The target is a globin domain-containing protein from Planctomycetota.

Target sequence: MSPNEIELVQASWRHASPIADTVVRLFYRRLFERAPEVRERFHTSMSEQGDHLIGAVEELLSRLDQGDAVSGMVLSEQSFADRGEEVADAWLWALEQEIGRCASEGARNAWRRAIQSDAGVAFKLVALGEVELVGA

Starting minibinder: SVEEEFEEIIEMGEEAIEEIEEAEESGEELTEELEELVEDFIRRAYDFMRRNKDREKARKLSRLIVHLLVVLLRYLKALARRRARRRR

Structure prediction before any mutation:
């Protein structure tokens, strides 16, 4: 990602992070509206899952300037690809609800590129409850 | 103690990351022991977070989980490339 794209993503999170709990709550409300089957994957409370997702997005943001390999994902399962788009859509929707006018088209495009990175795949796995299933 | 358990879980995740990075460099497949370490780390991290409502520790464990996943994805991509070249 370019330095300008990295700044757009980081700036939008600086605006959203004081209300991160609300952003995450809206994210899961939207995600479960669009993909209700995902709800059944969680064994933690949604409050606890919210803390997980905040940690996951913080790690994603710390890796935006690293030369992570662009897509070429070993996880090419079609259902994961479809759910991954819904995760990205729900995340951007939630940000737009809370930071509105600060969510420019440029910022939205930069977020989609961040979510397509290897760290973005990891973020989506956490968001979908896929990591918890491995430990179960 | 809670602090001791947290640090043990962190050390498990850090060790798993290091071992995956070494396997990537050497071109070796992951051992069953390393796969079990990864699974055990994830299980213990989620169990710990479920039992302990410390938000800071939960975020730190989540960051470590994402770090492990990134390293694992990088390894799997490297392994797939090596296997493709060997088959020709």

Every structure and outcome here is a computer prediction, with nothing measured in a lab.

## Mutant 1: positions 63 and 73

Q: The starting binder is our first reference, the design to beat. Its Arg63 lies against target Gly55 and forms a salt bridge with Glu59, while its Leu73 touches target Leu75 and Val121. What do p.Arg63His and p.Leu73Phe do together?

A: The predicted effect is strongly negative, and no reliable complex emerges. Histidine's shorter reach or phenylalanine's bulk could be responsible.

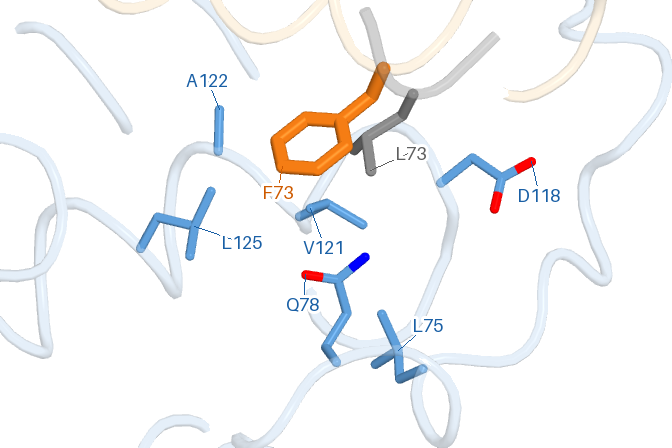
p.Leu73Phe near target Leu75, Asp118 and Val121, with the old side chain gray, the new one orange and target residues blue. The close-ups each come from a single predicted structure, whose polar contacts are dashed; some don't hold up in repeat predictions, and the text doesn't count them.

## Mutant 2: position 65

Q: Binder Ile65 only grazes target Val131. How does p.Ile65Met fare?

A: It has a large negative predicted effect. Met65 reaches target His52, while binder Ile42 and Tyr46 lose Val131 and binder Arg43 loses Gly135. The longer side chain may push the binder's second helix off this patch.

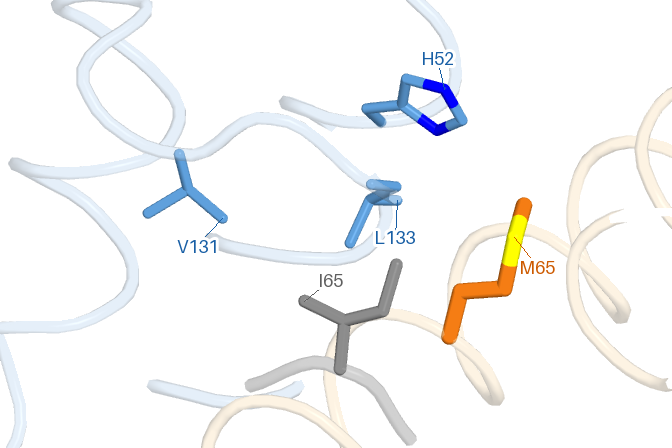
p.Ile65Met with target His52, Val131 and Leu133.

## Mutant 3: positions 50 and 63

Q: Binder Arg50 and Arg63 form salt bridges with target Glu132 and Glu59, respectively. What follows from p.Arg50Gly plus p.Arg63Gln?

A: The predicted effect is neutral. Gly50 merely brushes target Glu48, while Gln63 keeps the packing against Gly55 and Glu59 and hydrogen-bonds to Glu58. Neither salt bridge appears essential.

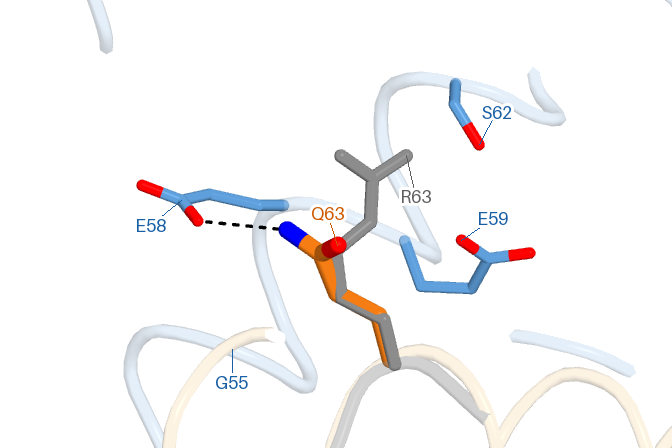
p.Arg63Gln with target Gly55, Glu58 and Glu59.

## Mutant 4: position 54

Q: Asp54, in a binder loop, has no lasting contact with the target. Does p.Asp54Gly matter?

A: The prediction is sharply negative, with no dependable placement of the binder. Contacts don't explain this, though glycine might loosen the loop leading into the third helix.

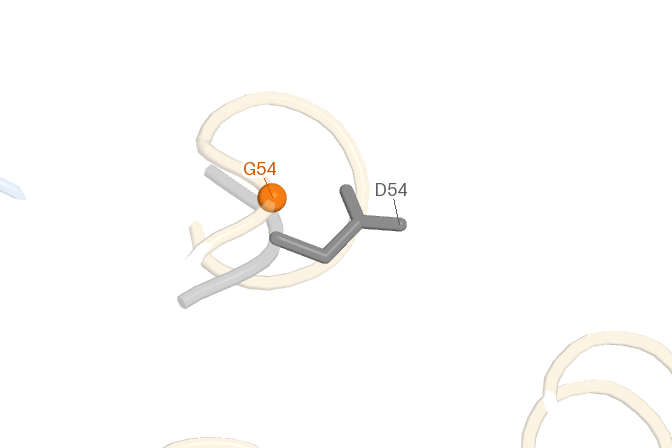
p.Asp54Gly, with no target residue close enough to draw.

## Mutant 5: position 55

Q: Binder Arg55 makes salt bridges with target Asp21 and Asp51. What happens with p.Arg55Leu?

A: The effect is predicted to be strongly negative, leaving the complex uncertain. Leucine cannot pair with either carboxylate, so this acidic spot probably needs a positive charge.

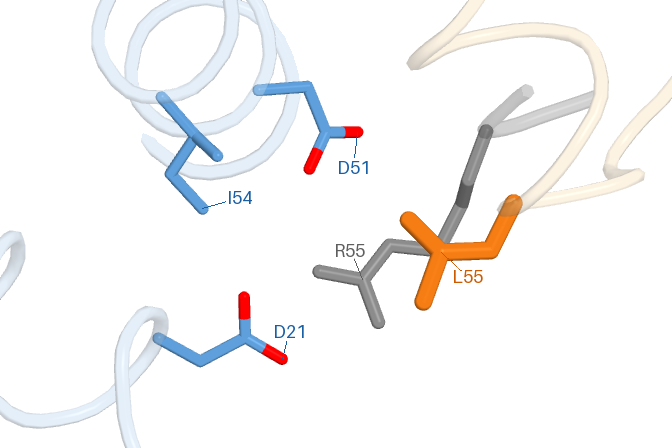
p.Arg55Leu with target Asp21, Asp51 and Ile54.

## Mutant 6: positions 55 and 66

Q: Binder Arg55 pairs with those two aspartates, and binder Val66 nestles against target Ala56, Glu59 and Ala122. What about p.Arg55Lys with p.Val66Tyr?

A: Together they have a large negative predicted effect and give no trustworthy structure. Lysine keeps the charge, so crowding by tyrosine is the likelier cause, though this pair cannot establish that.

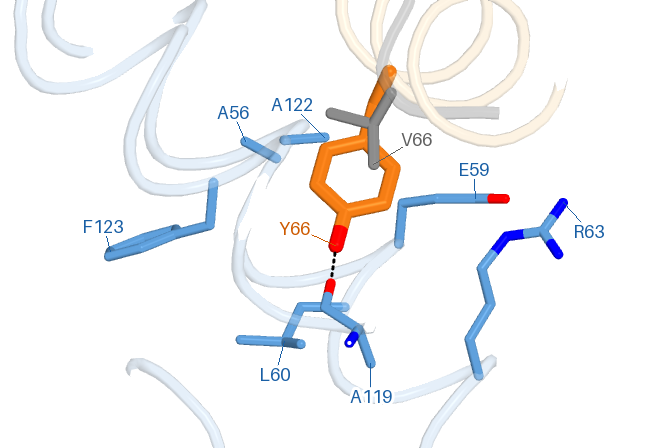
p.Val66Tyr among target Ala56, Glu59 and Ala122.

## Mutant 7: position 35

Q: Glu35, in the binder's second helix, makes no steady contact with the target. What does p.Glu35Met do?

A: The predicted effect is positive, and this mutant becomes the reference. Met35 also stays clear of the target, although binder Arg59 now rests against target Asp51. The contacts offer no clear explanation.

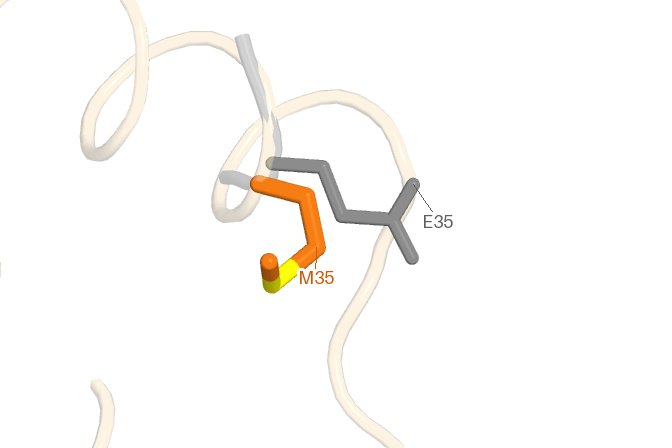
p.Glu35Met, with no target residue within drawing range.

## Mutant 8: positions 70 and 81

Q: Binder Val70 touches target Arg63, Asp118 and Ala119, while binder Arg81 has no regular partner. How do p.Val70Phe and p.Arg81Lys fare?

A: Their predicted effect is heavily negative. Phe70 keeps target Arg63 but trades the other two for target Gln66 and Val70, and Lys81 stays unengaged. Binder Val66 loses target Ala122, and binder Ser62 its hydrogen bond to target His52. The ring may displace the helix, but neither mutation is tested alone.

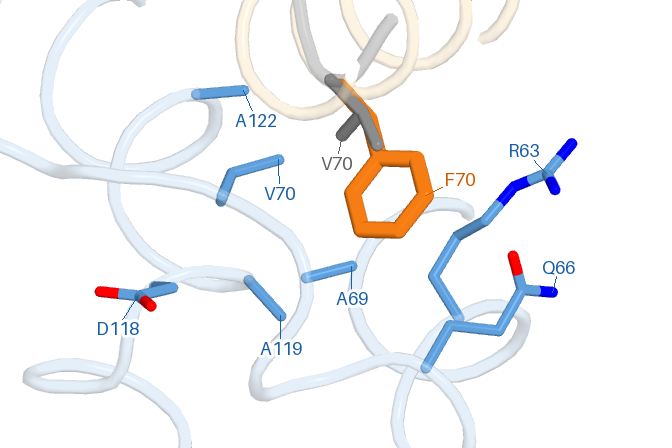
p.Val70Phe with target Arg63, Gln66 and Val70.

## Mutant 9: positions 63 and 67

Q: Binder Arg63 covers target Gly55, Glu58 and Glu59, and binder His67 hydrogen-bonds to the target's own Arg63. What comes of p.Arg63Asn with p.His67Asn?

A: A strongly negative effect is predicted, without a credible complex. Asparagine may be too short at either site, since the longer glutamine is tolerated at 63 in mutant 3.

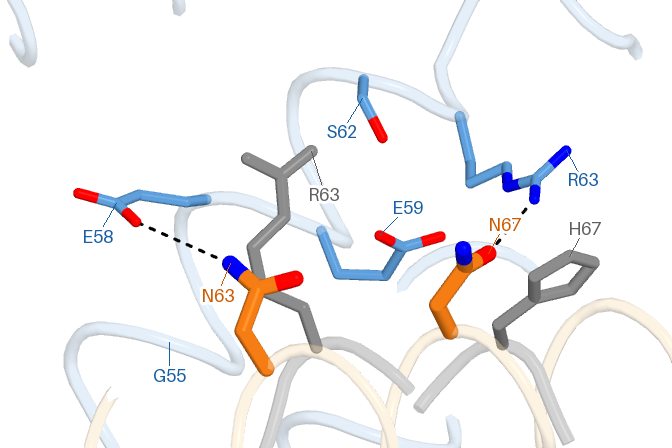
p.Arg63Asn and p.His67Asn near target Glu58, Glu59 and Arg63.

## Mutant 10: position 72

Q: Binder Leu72 has no consistent target contact. What is the effect of p.Leu72Gln?

A: It is very negative in the prediction, and the binder's position becomes uncertain. Interface contacts don't account for this. Leucine may help hold the binder's own helices together.

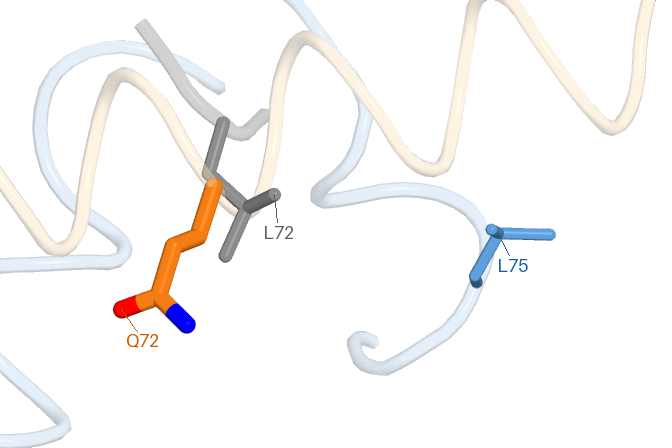
p.Leu72Gln near target Leu75.

## Mutant 11: position 70

Q: Binder Val70 sits against target Arg63, Asp118 and Ala119. What does p.Val70Ala change?

A: The predicted effect is large and negative. Ala70 retains only target Arg63, and binder Ser62 again loses its hydrogen bond to target His52. Taken with mutant 8, this suggests a site suited to valine's size.

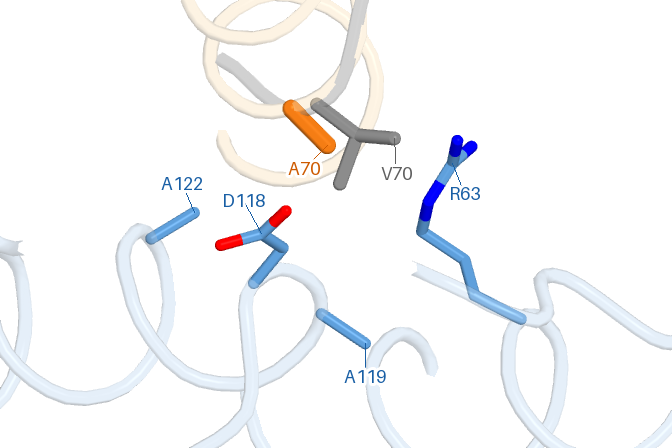
p.Val70Ala with target Arg63, Asp118 and Ala119.

## Mutant 12: positions 58 and 73

Q: Binder Ala58 skims target Asp51, and binder Leu73 now leans on target Asp118 and Val121. What do p.Ala58Ser and p.Leu73Ile bring?

A: They have a positive predicted effect, and both join Met35 in the reference. The partners are unchanged, so the contacts don't reveal why. Isoleucine might fit more snugly, or serine might suit its polar surroundings.

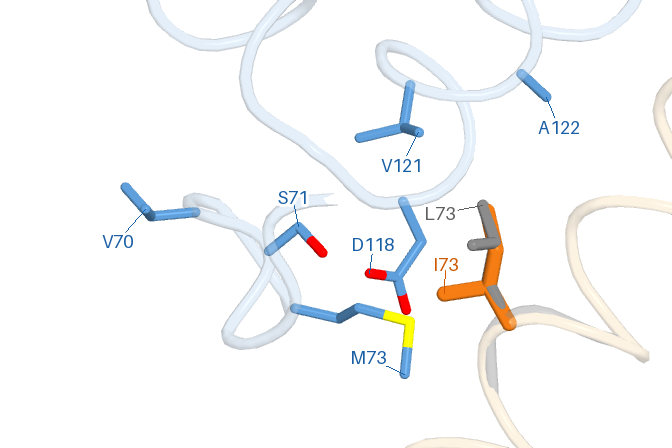
p.Leu73Ile with target Asp118, Val121 and Ala122.

## Mutant 13: position 66

Q: Binder Val66 meets target Ala56, Glu59 and Ala122. How does p.Val66Ser turn out?

A: The prediction is strongly negative, with no convincing complex. Serine probably underfills the space and brings a hydroxyl between nonpolar alanines.

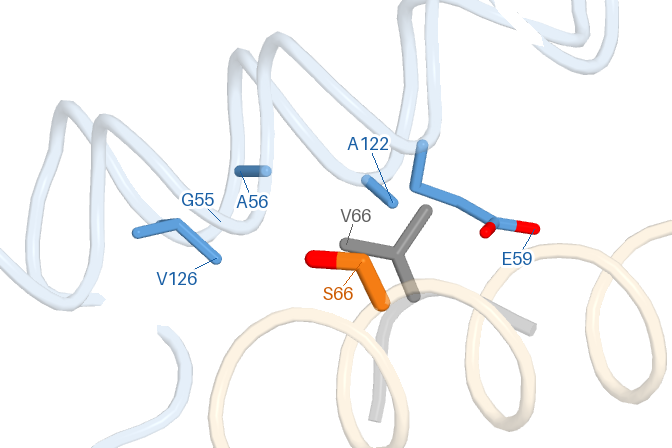
p.Val66Ser with target Ala56, Glu59 and Ala122.

## Mutant 14: position 59

Q: Binder Arg59 touches target Ile54 and forms a salt bridge with Asp51. What does p.Arg59Glu do?

A: Its predicted effect is severely negative, and no reliable arrangement is found. Glutamate is likely repelled by Asp51 and neighboring acidic residues.

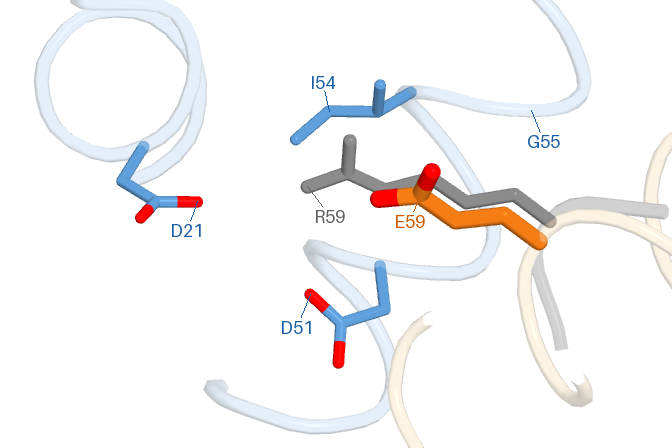
p.Arg59Glu with target Asp21, Asp51 and Ile54.

## Mutant 15: position 73

Q: Binder Ile73 rests on target Asp118 and Val121. What happens with p.Ile73Thr?

A: A large negative effect is predicted, and the docking becomes doubtful. Threonine is branched like isoleucine but smaller and polar, so nonpolar coverage of Val121 seems to matter.

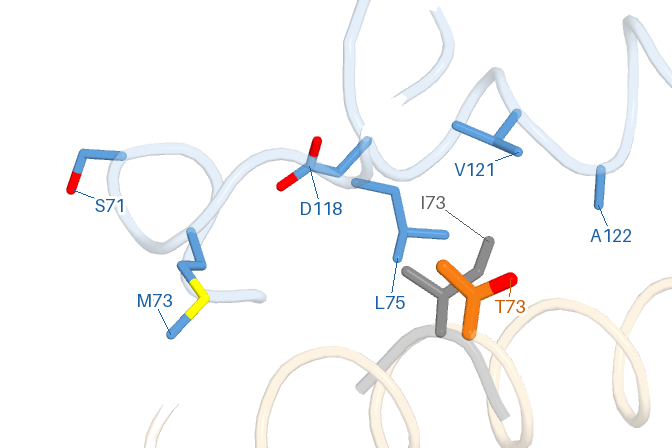
p.Ile73Thr with target Asp118, Val121 and Ala122.

## Mutant 16: position 62

Q: Binder Ser62 presses against target His52 and Gly55 and hydrogen-bonds to the backbone of His52 and Ala56. What follows from p.Ser62Gly?

A: The predicted effect is positive, so Gly62 enters the reference. Its backbone hydrogen-bonds to target His52. Binder Tyr46 gains a hydrogen bond to His52 too, and binder Arg50 gains one to target Thr44. Removing the side chain may let the helices settle closer, outweighing salt bridges lost from binder Lys53, Arg59 and Arg63.

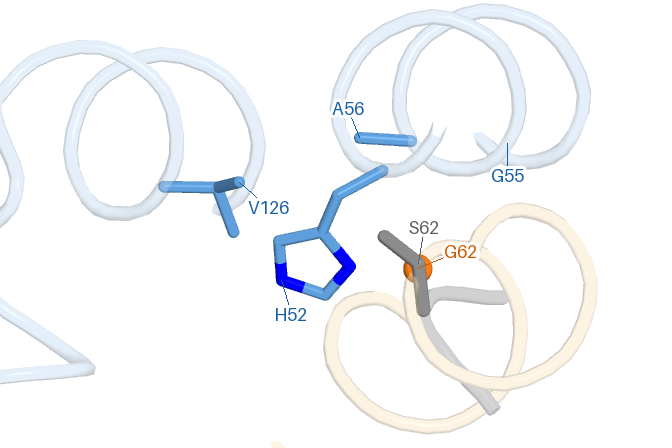
p.Ser62Gly with target His52, Gly55 and Ala56.

## Mutant 17: position 55

Q: Binder Arg55 still pairs with target Asp21 and Asp51. How does p.Arg55Lys do alone?

A: The predicted effect is negligible, and the reference keeps arginine. Lysine preserves both salt bridges, suggesting that charge is what counts. This also points toward Tyr66 as the problem in mutant 6.

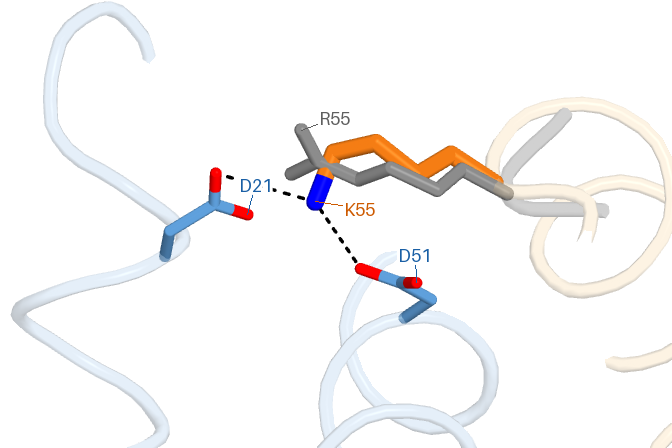
p.Arg55Lys with target Asp21 and Asp51.

## Mutant 18: position 59

Q: Binder Arg59 now touches target Asp51 and Ile54 without a salt bridge. What does p.Arg59Glu do in this setting?

A: Once more the prediction is strongly negative, with no dependable complex. An acid beside Asp51 seems unwelcome whether or not it replaces a salt bridge.

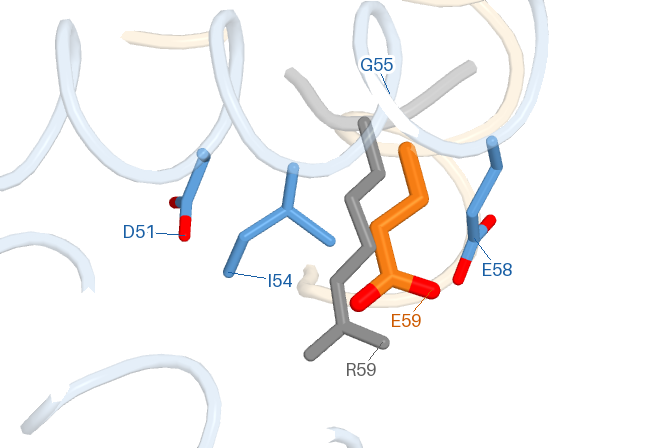
p.Arg59Glu with target Asp51, Ile54 and Glu58.

## Mutant 19: position 53

Q: Lys53, in the binder's loop, lies against target Glu48. What comes of p.Lys53Phe?

A: The predicted effect is about neutral, and lysine stays. Phe53 keeps the Glu48 contact, while binder Arg50 loses its hydrogen bond to target Thr44. This position apparently needs no charge.

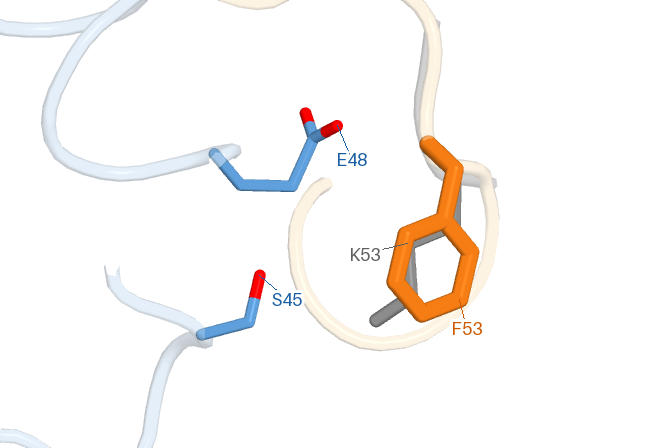
p.Lys53Phe with target Ser45 and Glu48.

## The resulting design

Mutant 16 is the best overall, carrying p.Glu35Met, p.Ala58Ser, p.Ser62Gly and p.Leu73Ile. Its modelled interface is confident, and it is predicted to be far better than the start.

Final sequence: SVEEEFEEIIEMGEEAIEEIEEAEESGEELTEELMELVEDFIRRAYDFMRRNKDREKSRKLGRLIVHLLVVLIRYLKALARRRARRRR

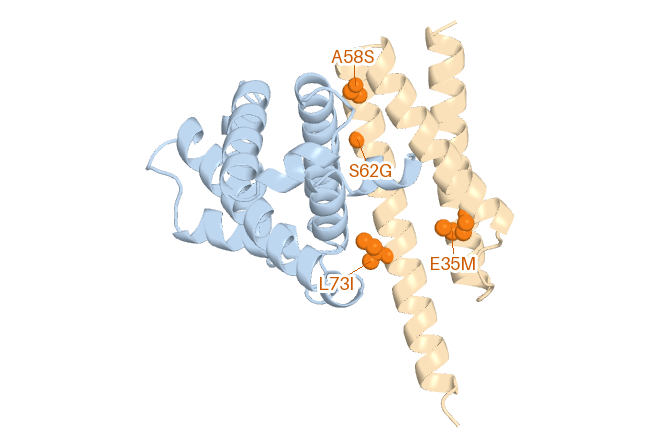
The final complex, with the target pale blue, the binder pale orange and side chains that differ from the start as orange spheres.

## What this target wants

The predictions favor a binder whose third helix carries most of the interface. At one end, they favor arginine or lysine at 55 for target Asp21 and Asp51, and arginine over glutamate at 59. Glycine is preferred to serine at 62, beside target His52, and a long polar side chain seems to suit 63.

Further along, they favor medium-sized nonpolar residues: valine at 66 between target Ala56 and Ala122, valine at 70 by Ala119, and isoleucine or leucine at 73 against Val121. Isoleucine at 65 preserves the packing of binder Ile42 and Tyr46 on target Val131. Binder positions 50 and 53 look more forgiving.

The predictions disfavor removing the charge at 55, placing an acid at 59, lengthening 65, or shrinking 66, 70 or 73. Aromatic rings at those three sites are also suspect, though each appears only alongside another mutation. Even without steady target contacts, binder Met35, Asp54 and Leu72 are predicted to be worth keeping.